Mutating a minibinder against an ABM domain protein

Our target is a bacterial ABM domain-containing protein: MEIRKNETQLVCIARFIAKEGESDQLIKNLHALLLPTHQEGGCIRYELNQSIDNPHVITFIEKFYDQKTFDSHCNQKYIVDFFKGDKPDHVKEFDVSLHKEILK

Our starting design is a minibinder of 81 residues: MKEILRKAKKKLRALYKEIAREFRKSKQDEEARKKYVAKFREKAYDIKGQTKEEHNGPRAGPYLIQFIFDLGQELKKEFKK

The two are predicted to dock like this:
Amino acid sequence: MEIRKNETQLVCIARFIAKEGESDQLIKNLHALLLPTHQEGGCIRYELNQSIDNPHVITFIEKFYDQKTFDSHCNQKYIVDFFKGDKPDHVKEFDVSLHKEILK
Amino acid sequence: MKEILRKAKKKLRALYKEIAREFRKSKQDEEARKKYVAKFREKAYDIKGQTKEEHNGPRAGPYLIQFIFDLGQELKKEFKK
């Protein structure tokens, strides 16, 4: 754990806005990504969240050891298949933002 | 890194234009709309998969995912006209 900790740890916030009436289906589809992602050796955090104020806003809070392990995640078949298939059809808006973790 | 992302986006925009042109020559019904959106996504991810990554590699992956998503949404709008 301590050996792998460095200033290049990557935090990603991935935000999905579901189409009206489609948030439950979107959550189901995104939930399926949790187990395989947690099994990736580079995944430190991968949490699916629903906004309290706007239930159509669904957010992943993600952390990976470095840029390389995050890029590996983005190329996983189950991630690519999500975006290649019809699951984006439940999504009104999607954006990502990348951050370096600021440590104590 | 910026150059890798710029080149991949250029290829993706060219793909968008090609697919849109093919759709405009089709029946333009719901079946064709679904077919050409799926074709765009399939080929777009081929382009993304061909983008090289190395140690301390480019940050292109997540931004290409977002860019492909955005182009897919624009293609759907184009097809509803």

The site on the target combines a helical stretch, from about Q67 to D89, with a strand running from K92 to L98. It offers hydrophobic side chains such as F83 and F94 alongside polar ones such as D71, N75 and K84. The binder faces it with helix 2, helix 3 and the loop between them.

All the structures and binding outcomes here are computed, and none is measured. Each mutant is made from, and compared with, the best design so far, which we call the baseline.

1. We begin in helix 2 with Y45->H, which is predicted to be harmless. The tyrosine lies against the target's V80, F83 and K84, and histidine touches the same residues, so a smaller ring seems able to cover this patch. The salt bridge from the binder's E42 to the target's K84 disappears at no evident cost, and the binder's E53 no longer sits near the target's D71. With no gain, we keep the starting design.

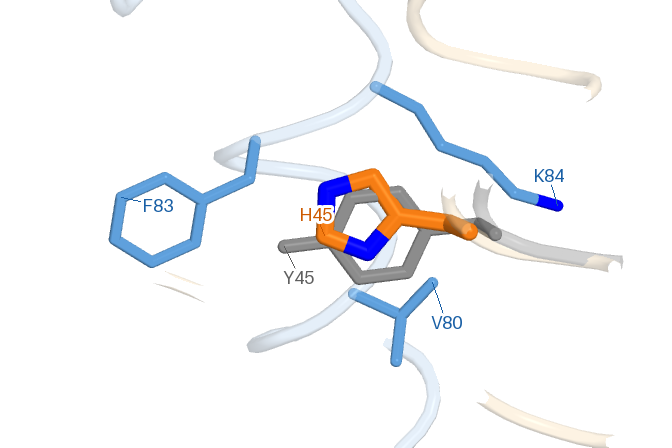
Y45->H, with the old side chain in gray, the new one in orange, and the target's V80, F83 and K84 in blue. Throughout, dashed lines are the polar contacts of just the one model drawn; a bond that most other predictions lack is treated as absent in the text.

2. K76->E reverses a charge in helix 3, and predicted affinity holds about steady. Lysine forms a salt bridge with the target's D89 but lies near its positive K19. Glutamate gives up both and has D89 as a like-charged neighbour. Charge here apparently matters little, and the baseline stays.

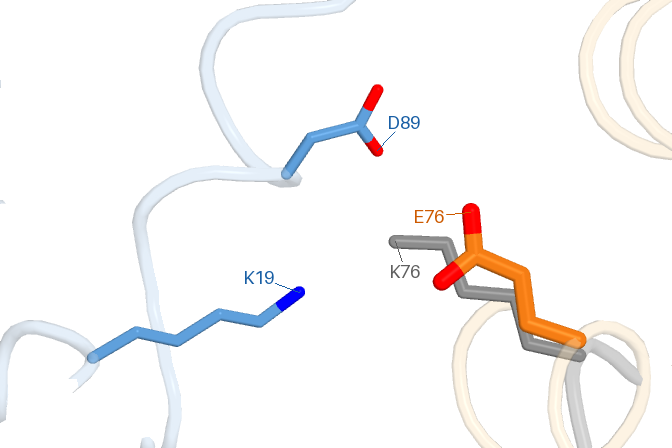
K76->E beside the target's K19 and D89.

3. With E42->W, in helix 2, the mutant scores far below the baseline. Glutamate pairs with the target's K84, whereas the tryptophan mutant cannot be placed reliably on the target. Remember that mutant 1 loses this salt bridge harmlessly, so the bulky ring may be more to blame than the missing charge pair.

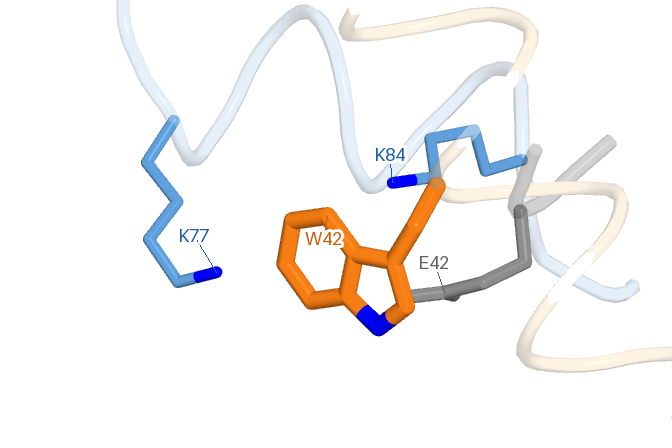
E42->W with the target's K77 and K84.

4. In helix 3 we have F69->A, and predicted affinity falls steeply. Phenylalanine nestles among the target's P88, V91, E93 and F94, where the helical stretch leads into the strand. With alanine, no dependable binding arrangement emerges. A methyl group probably leaves too much of that largely nonpolar surface uncovered.

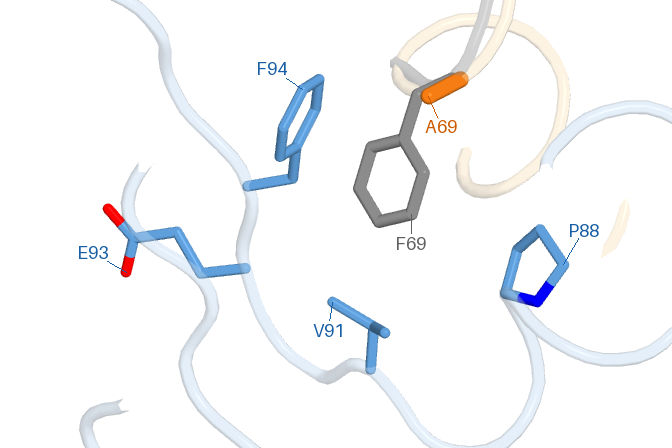
The F69->A mutant laid onto the baseline's pose, with the target's P88, V91, E93 and F94.

5. I65->K, a turn earlier in the same helix, makes the design far less likely to bind, by the model. Isoleucine rests on the target's C74, F83 and F94, and with lysine the binder's placement becomes uncertain. Burying a charge among hydrophobic groups is costly, which is the likely trouble.

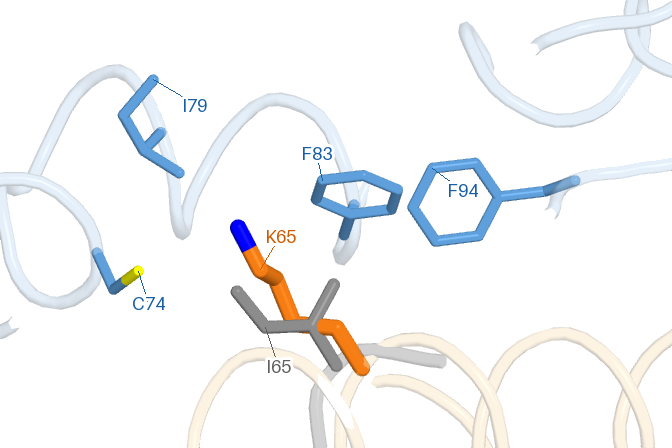
I65->K among the target's C74, I79, F83 and F94.

6. Back in helix 2, E42->F is predicted to be very harmful. Where glutamate reaches the target's K84, phenylalanine leaves us without a trustworthy complex to inspect. Together with the tryptophan result, this suggests that large aromatic groups suit this polar spot poorly.

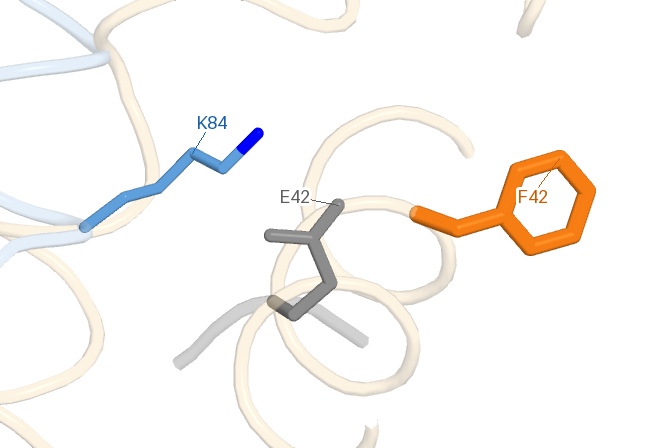
The E42->F mutant superimposed on the baseline's pose, near the target's K84.

7. The mutant F69->R, in helix 3, scores well below the baseline, by a wide margin. The ring's contacts with the target's P88, V91, E93 and F94 give way to an ill-defined complex. Arginine is large, yet it fares as poorly as alanine, so the position seems to need hydrophobic character as well as size.

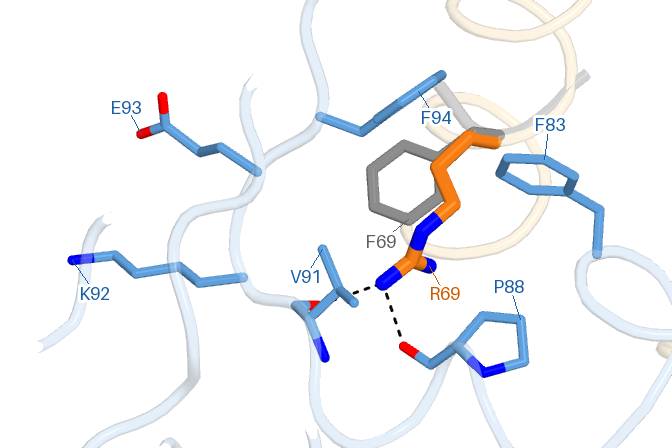
F69->R with the target's F83, P88 and V91 through F94.

8. When we make R41->Y in helix 2, predicted affinity falls sharply. Arginine lies along the target's K84 and P88, hydrogen bonds to the backbone of its G85, and forms a salt bridge with its D89. The tyrosine mutant has no convincing docked position, plausibly because a stiff, neutral ring cannot supply that mix of reach and charge.

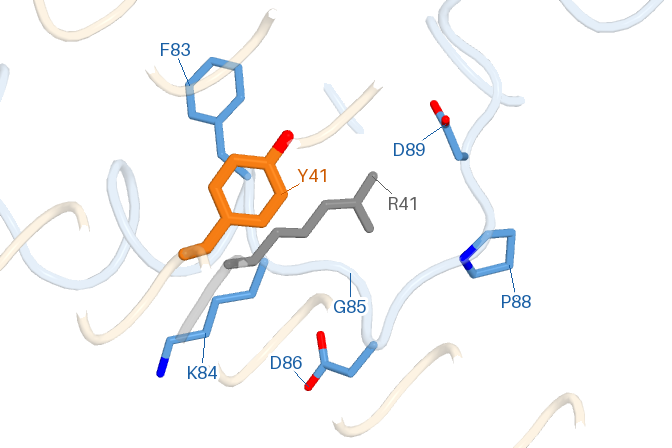
R41->Y with target residues including K84, G85, P88 and D89.

9. Q66->W, in helix 3, leaves the binder much less likely to bind, by the model. Glutamine leans on the target's F94 and D95 and hydrogen bonds to the backbone of its V96. An amide is a natural partner for a strand's exposed backbone. Tryptophan presumably cannot fit in the same way, although its complex is too uncertain to show us. None of the mutations so far is carried forward.

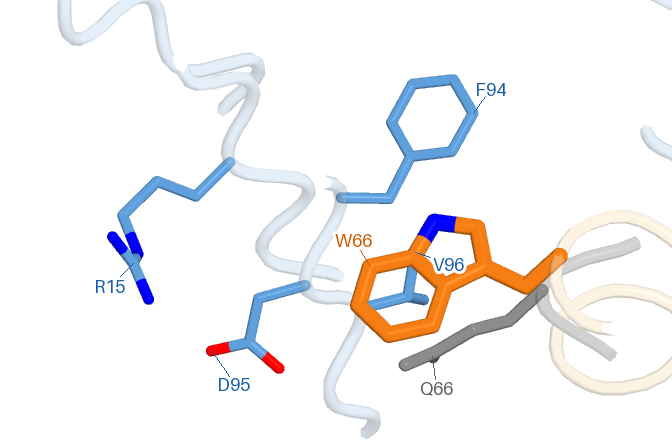
Q66->W with the target's R15, F94, D95 and V96.

10. Now to the binder's loop, where H55->N scores about level with the baseline. Neither histidine nor asparagine makes lasting contact with the target. The like-charge pairing of the binder's E53 with the target's D71 goes away, again without benefit, and we keep H55.

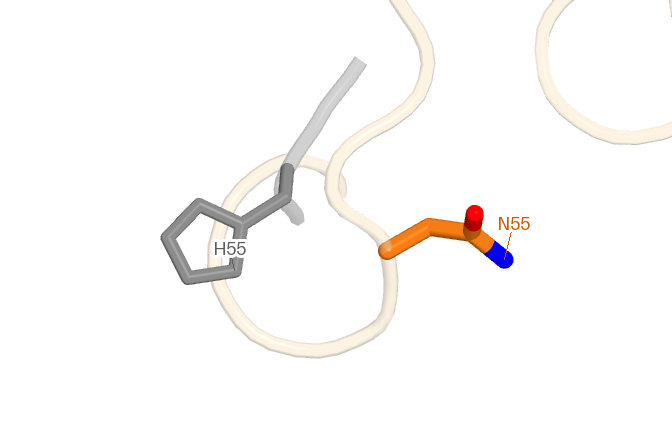
H55->N, with the old binder laid onto the new pose and no target residue close enough to draw.

11. P58->A, also in the loop, is predicted to be harmless. Proline only grazes the target's Q67 and D71, while alanine settles against D71, and the binder's E53 is once more clear of that aspartate. The proline ring appears dispensable in this design, but alanine brings no advantage and is not kept.

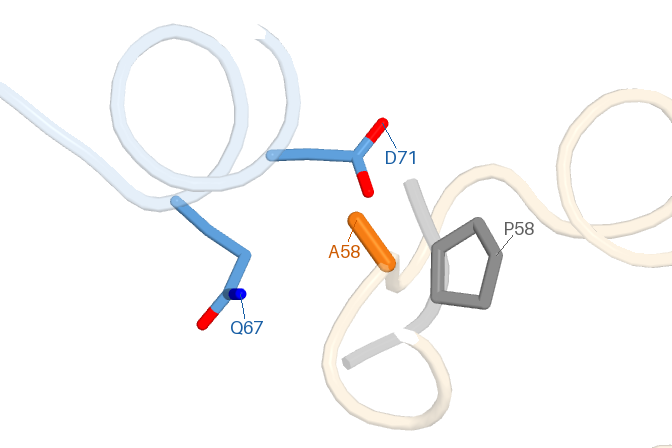
P58->A next to the target's Q67 and D71.

12. Near the end of helix 2 comes K52->H, and predicted affinity rises. Lysine has no consistent contact with the target, whereas histidine sits against the target's D71 and N75 and hydrogen bonds to N75. The binder's E53 also leaves the vicinity of D71, but that does nothing for mutants 1, 10 and 11, so the new contacts are the likelier cause. This mutant becomes the baseline.

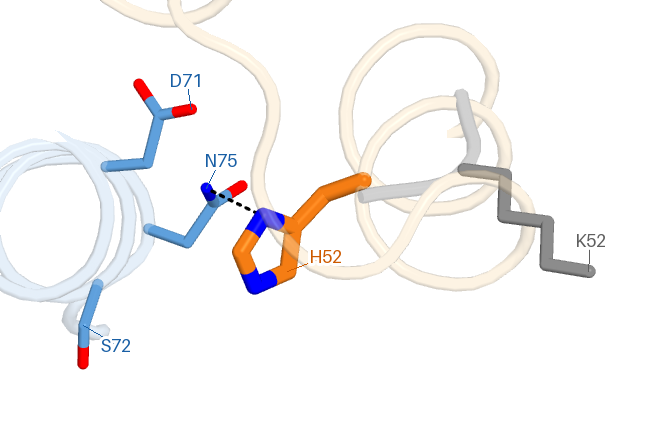
K52->H with the target's D71, S72 and N75.

13. G61->Q, near the start of helix 3, is predicted to be helpful. Glycine, lacking a side chain, hardly reaches the target's D71 and C74. Glutamine lies against both and hydrogen bonds to the target's N75, while the binder's H52 loses its own bond to N75. Since that bond is in effect exchanged, the gain probably comes from filling empty space with a suitably polar group. We carry Q61 forward with H52.

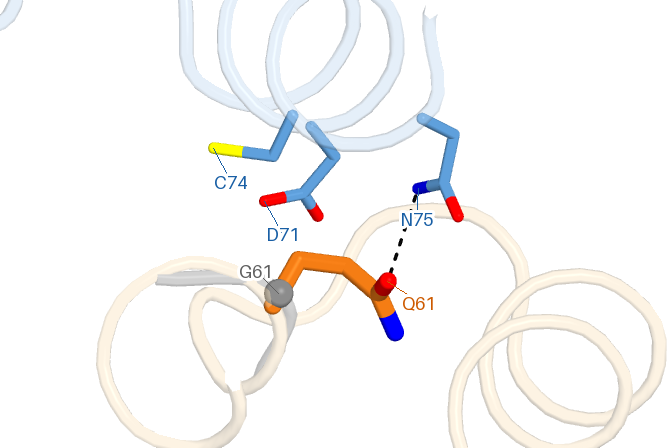
G61->Q with the target's D71, C74 and N75.

14. With N56->K in the loop, the design is about as likely to bind as before, by the model. Asparagine just brushes the target's K68, and lysine finds no regular partner. That faint contact seems to contribute little, and the baseline is unchanged.

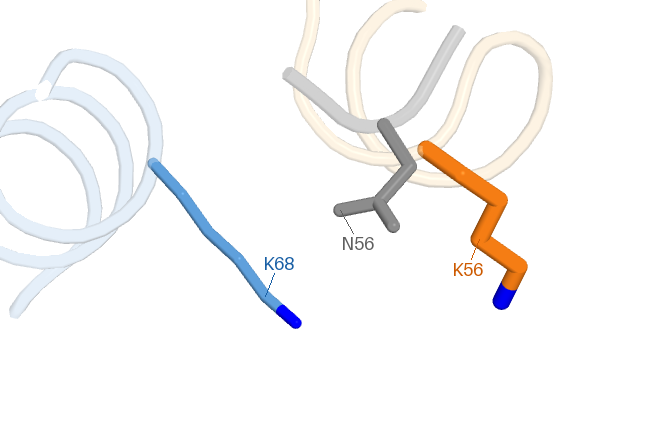
N56->K near the target's K68.

15. At the same position, N56->P scores above the baseline. Proline itself merely trades a light touch on the target's K68 for one on its D71, so look further along the binder's loop. The backbones of G57 and R59 gain hydrogen bonds to the target's D71, and R59 gains one to the target's Q67, although the backbone of P58 loses its bond to Q67. Proline restricts the chain as asparagine and lysine do not, and may hold the loop in a shape that suits the aspartate. P56 joins the baseline.

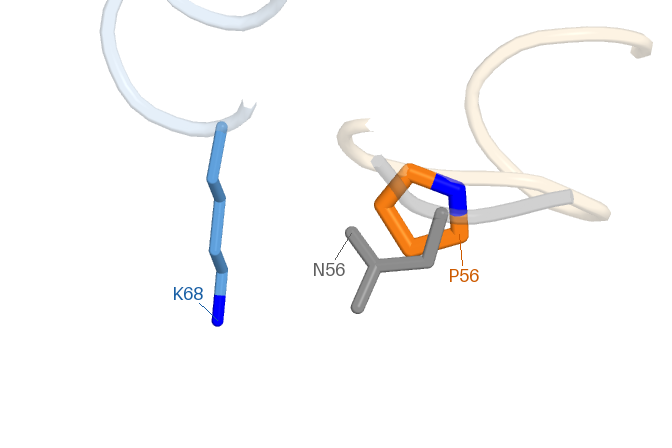
N56->P near the target's K68.

16. Q61->G returns glycine to helix 3, and predicted affinity falls a long way. The backbone hydrogen bond from this position to the target's D71 survives, but the side-chain contacts with the target's D71, C74 and N75 vanish, including the bond to N75. The binder's H52 also comes off D71, and its R59 and A60 lose their backbone bonds to it. Glutamine thus appears to support the surrounding network, and it stays.

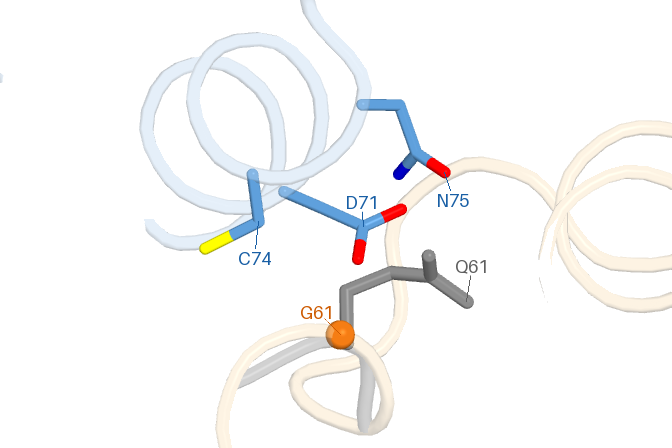
Q61->G with the target's D71, C74 and N75.

17. In the loop, P58->W is predicted to be strongly harmful. Proline skims the target's Q67 and D71. Tryptophan makes a backbone hydrogen bond to D71, and the binder's Q73 gains a bond to the backbone of the target's V91. Against that, the binder loses backbone bonds from G57 to the target's Q67, and from R59 and A60 to D71. Alanine is tolerated here, albeit in an earlier baseline, so the likely problem is bulk distorting the loop. We keep proline.

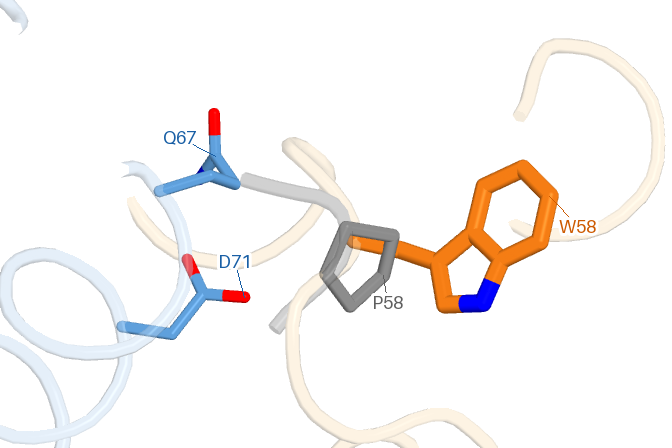
P58->W next to the target's Q67 and D71.

18. R59->H, in the same loop, makes the design less likely to bind, by the model. Arginine stretches across the target's Q67 and L98 and hydrogen bonds to Q67. Histidine retains only the backbone bond to the target's D71. Nearby, the binder's G57 loses its backbone bonds to Q67 and D71, and its A60 loses the one to D71. The long side chain may help anchor the loop, so R59 remains.

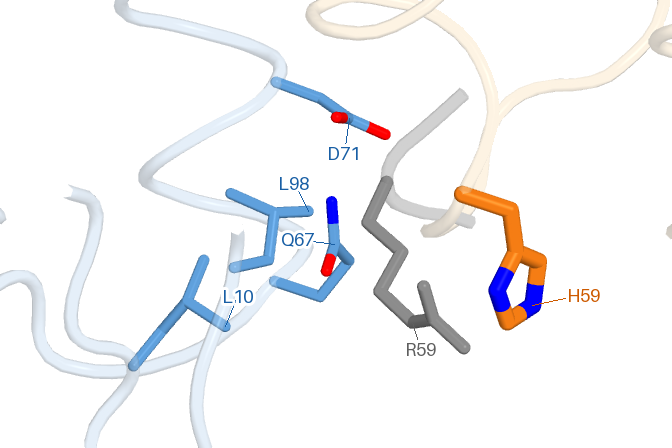
R59->H with the target's L10, Q67, D71 and L98.

The best design overall is mutant 15, which carries K52->H, G61->Q and N56->P. Its predicted affinity is far above that of the starting design, and its interface is modelled with confidence.

Here is its sequence: MKEILRKAKKKLRALYKEIAREFRKSKQDEEARKKYVAKFREKAYDIKGQTHEEHPGPRAQPYLIQFIFDLGQELKKEFKK

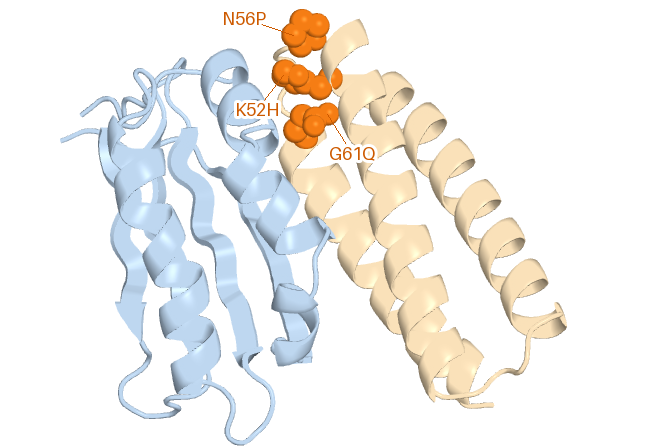
The whole final complex, with the target in pale blue, the binder in pale orange, and the side chains that differ from the start as orange spheres.

So what does this target want from a binder? The predictions favor a hydrophobic centre, with the binder's I65 on the target's C74, F83 and F94, and its F69 on the target's P88, V91 and F94. Beside these they favor a ring at binder position 45, where tyrosine and histidine both serve, and well-matched polar groups: arginine at 41 for the target's G85 and D89, glutamate rather than an aromatic at 42, and glutamine at 66 for the target's strand backbone.

Around the target's Q67, D71 and N75, they favor polar side chains that reach the surface, namely the binder's H52, R59 and Q61, with a proline at 56 that seems to help the loop present its backbone to D71. Binder positions 55 and 76 tolerate the mutations tried. What the predictions tell us to avoid is a positive charge at 65 or 69, too small a residue at 61 or 69, histidine at 59, and bulky aromatics at 41, 42, 58 or 66.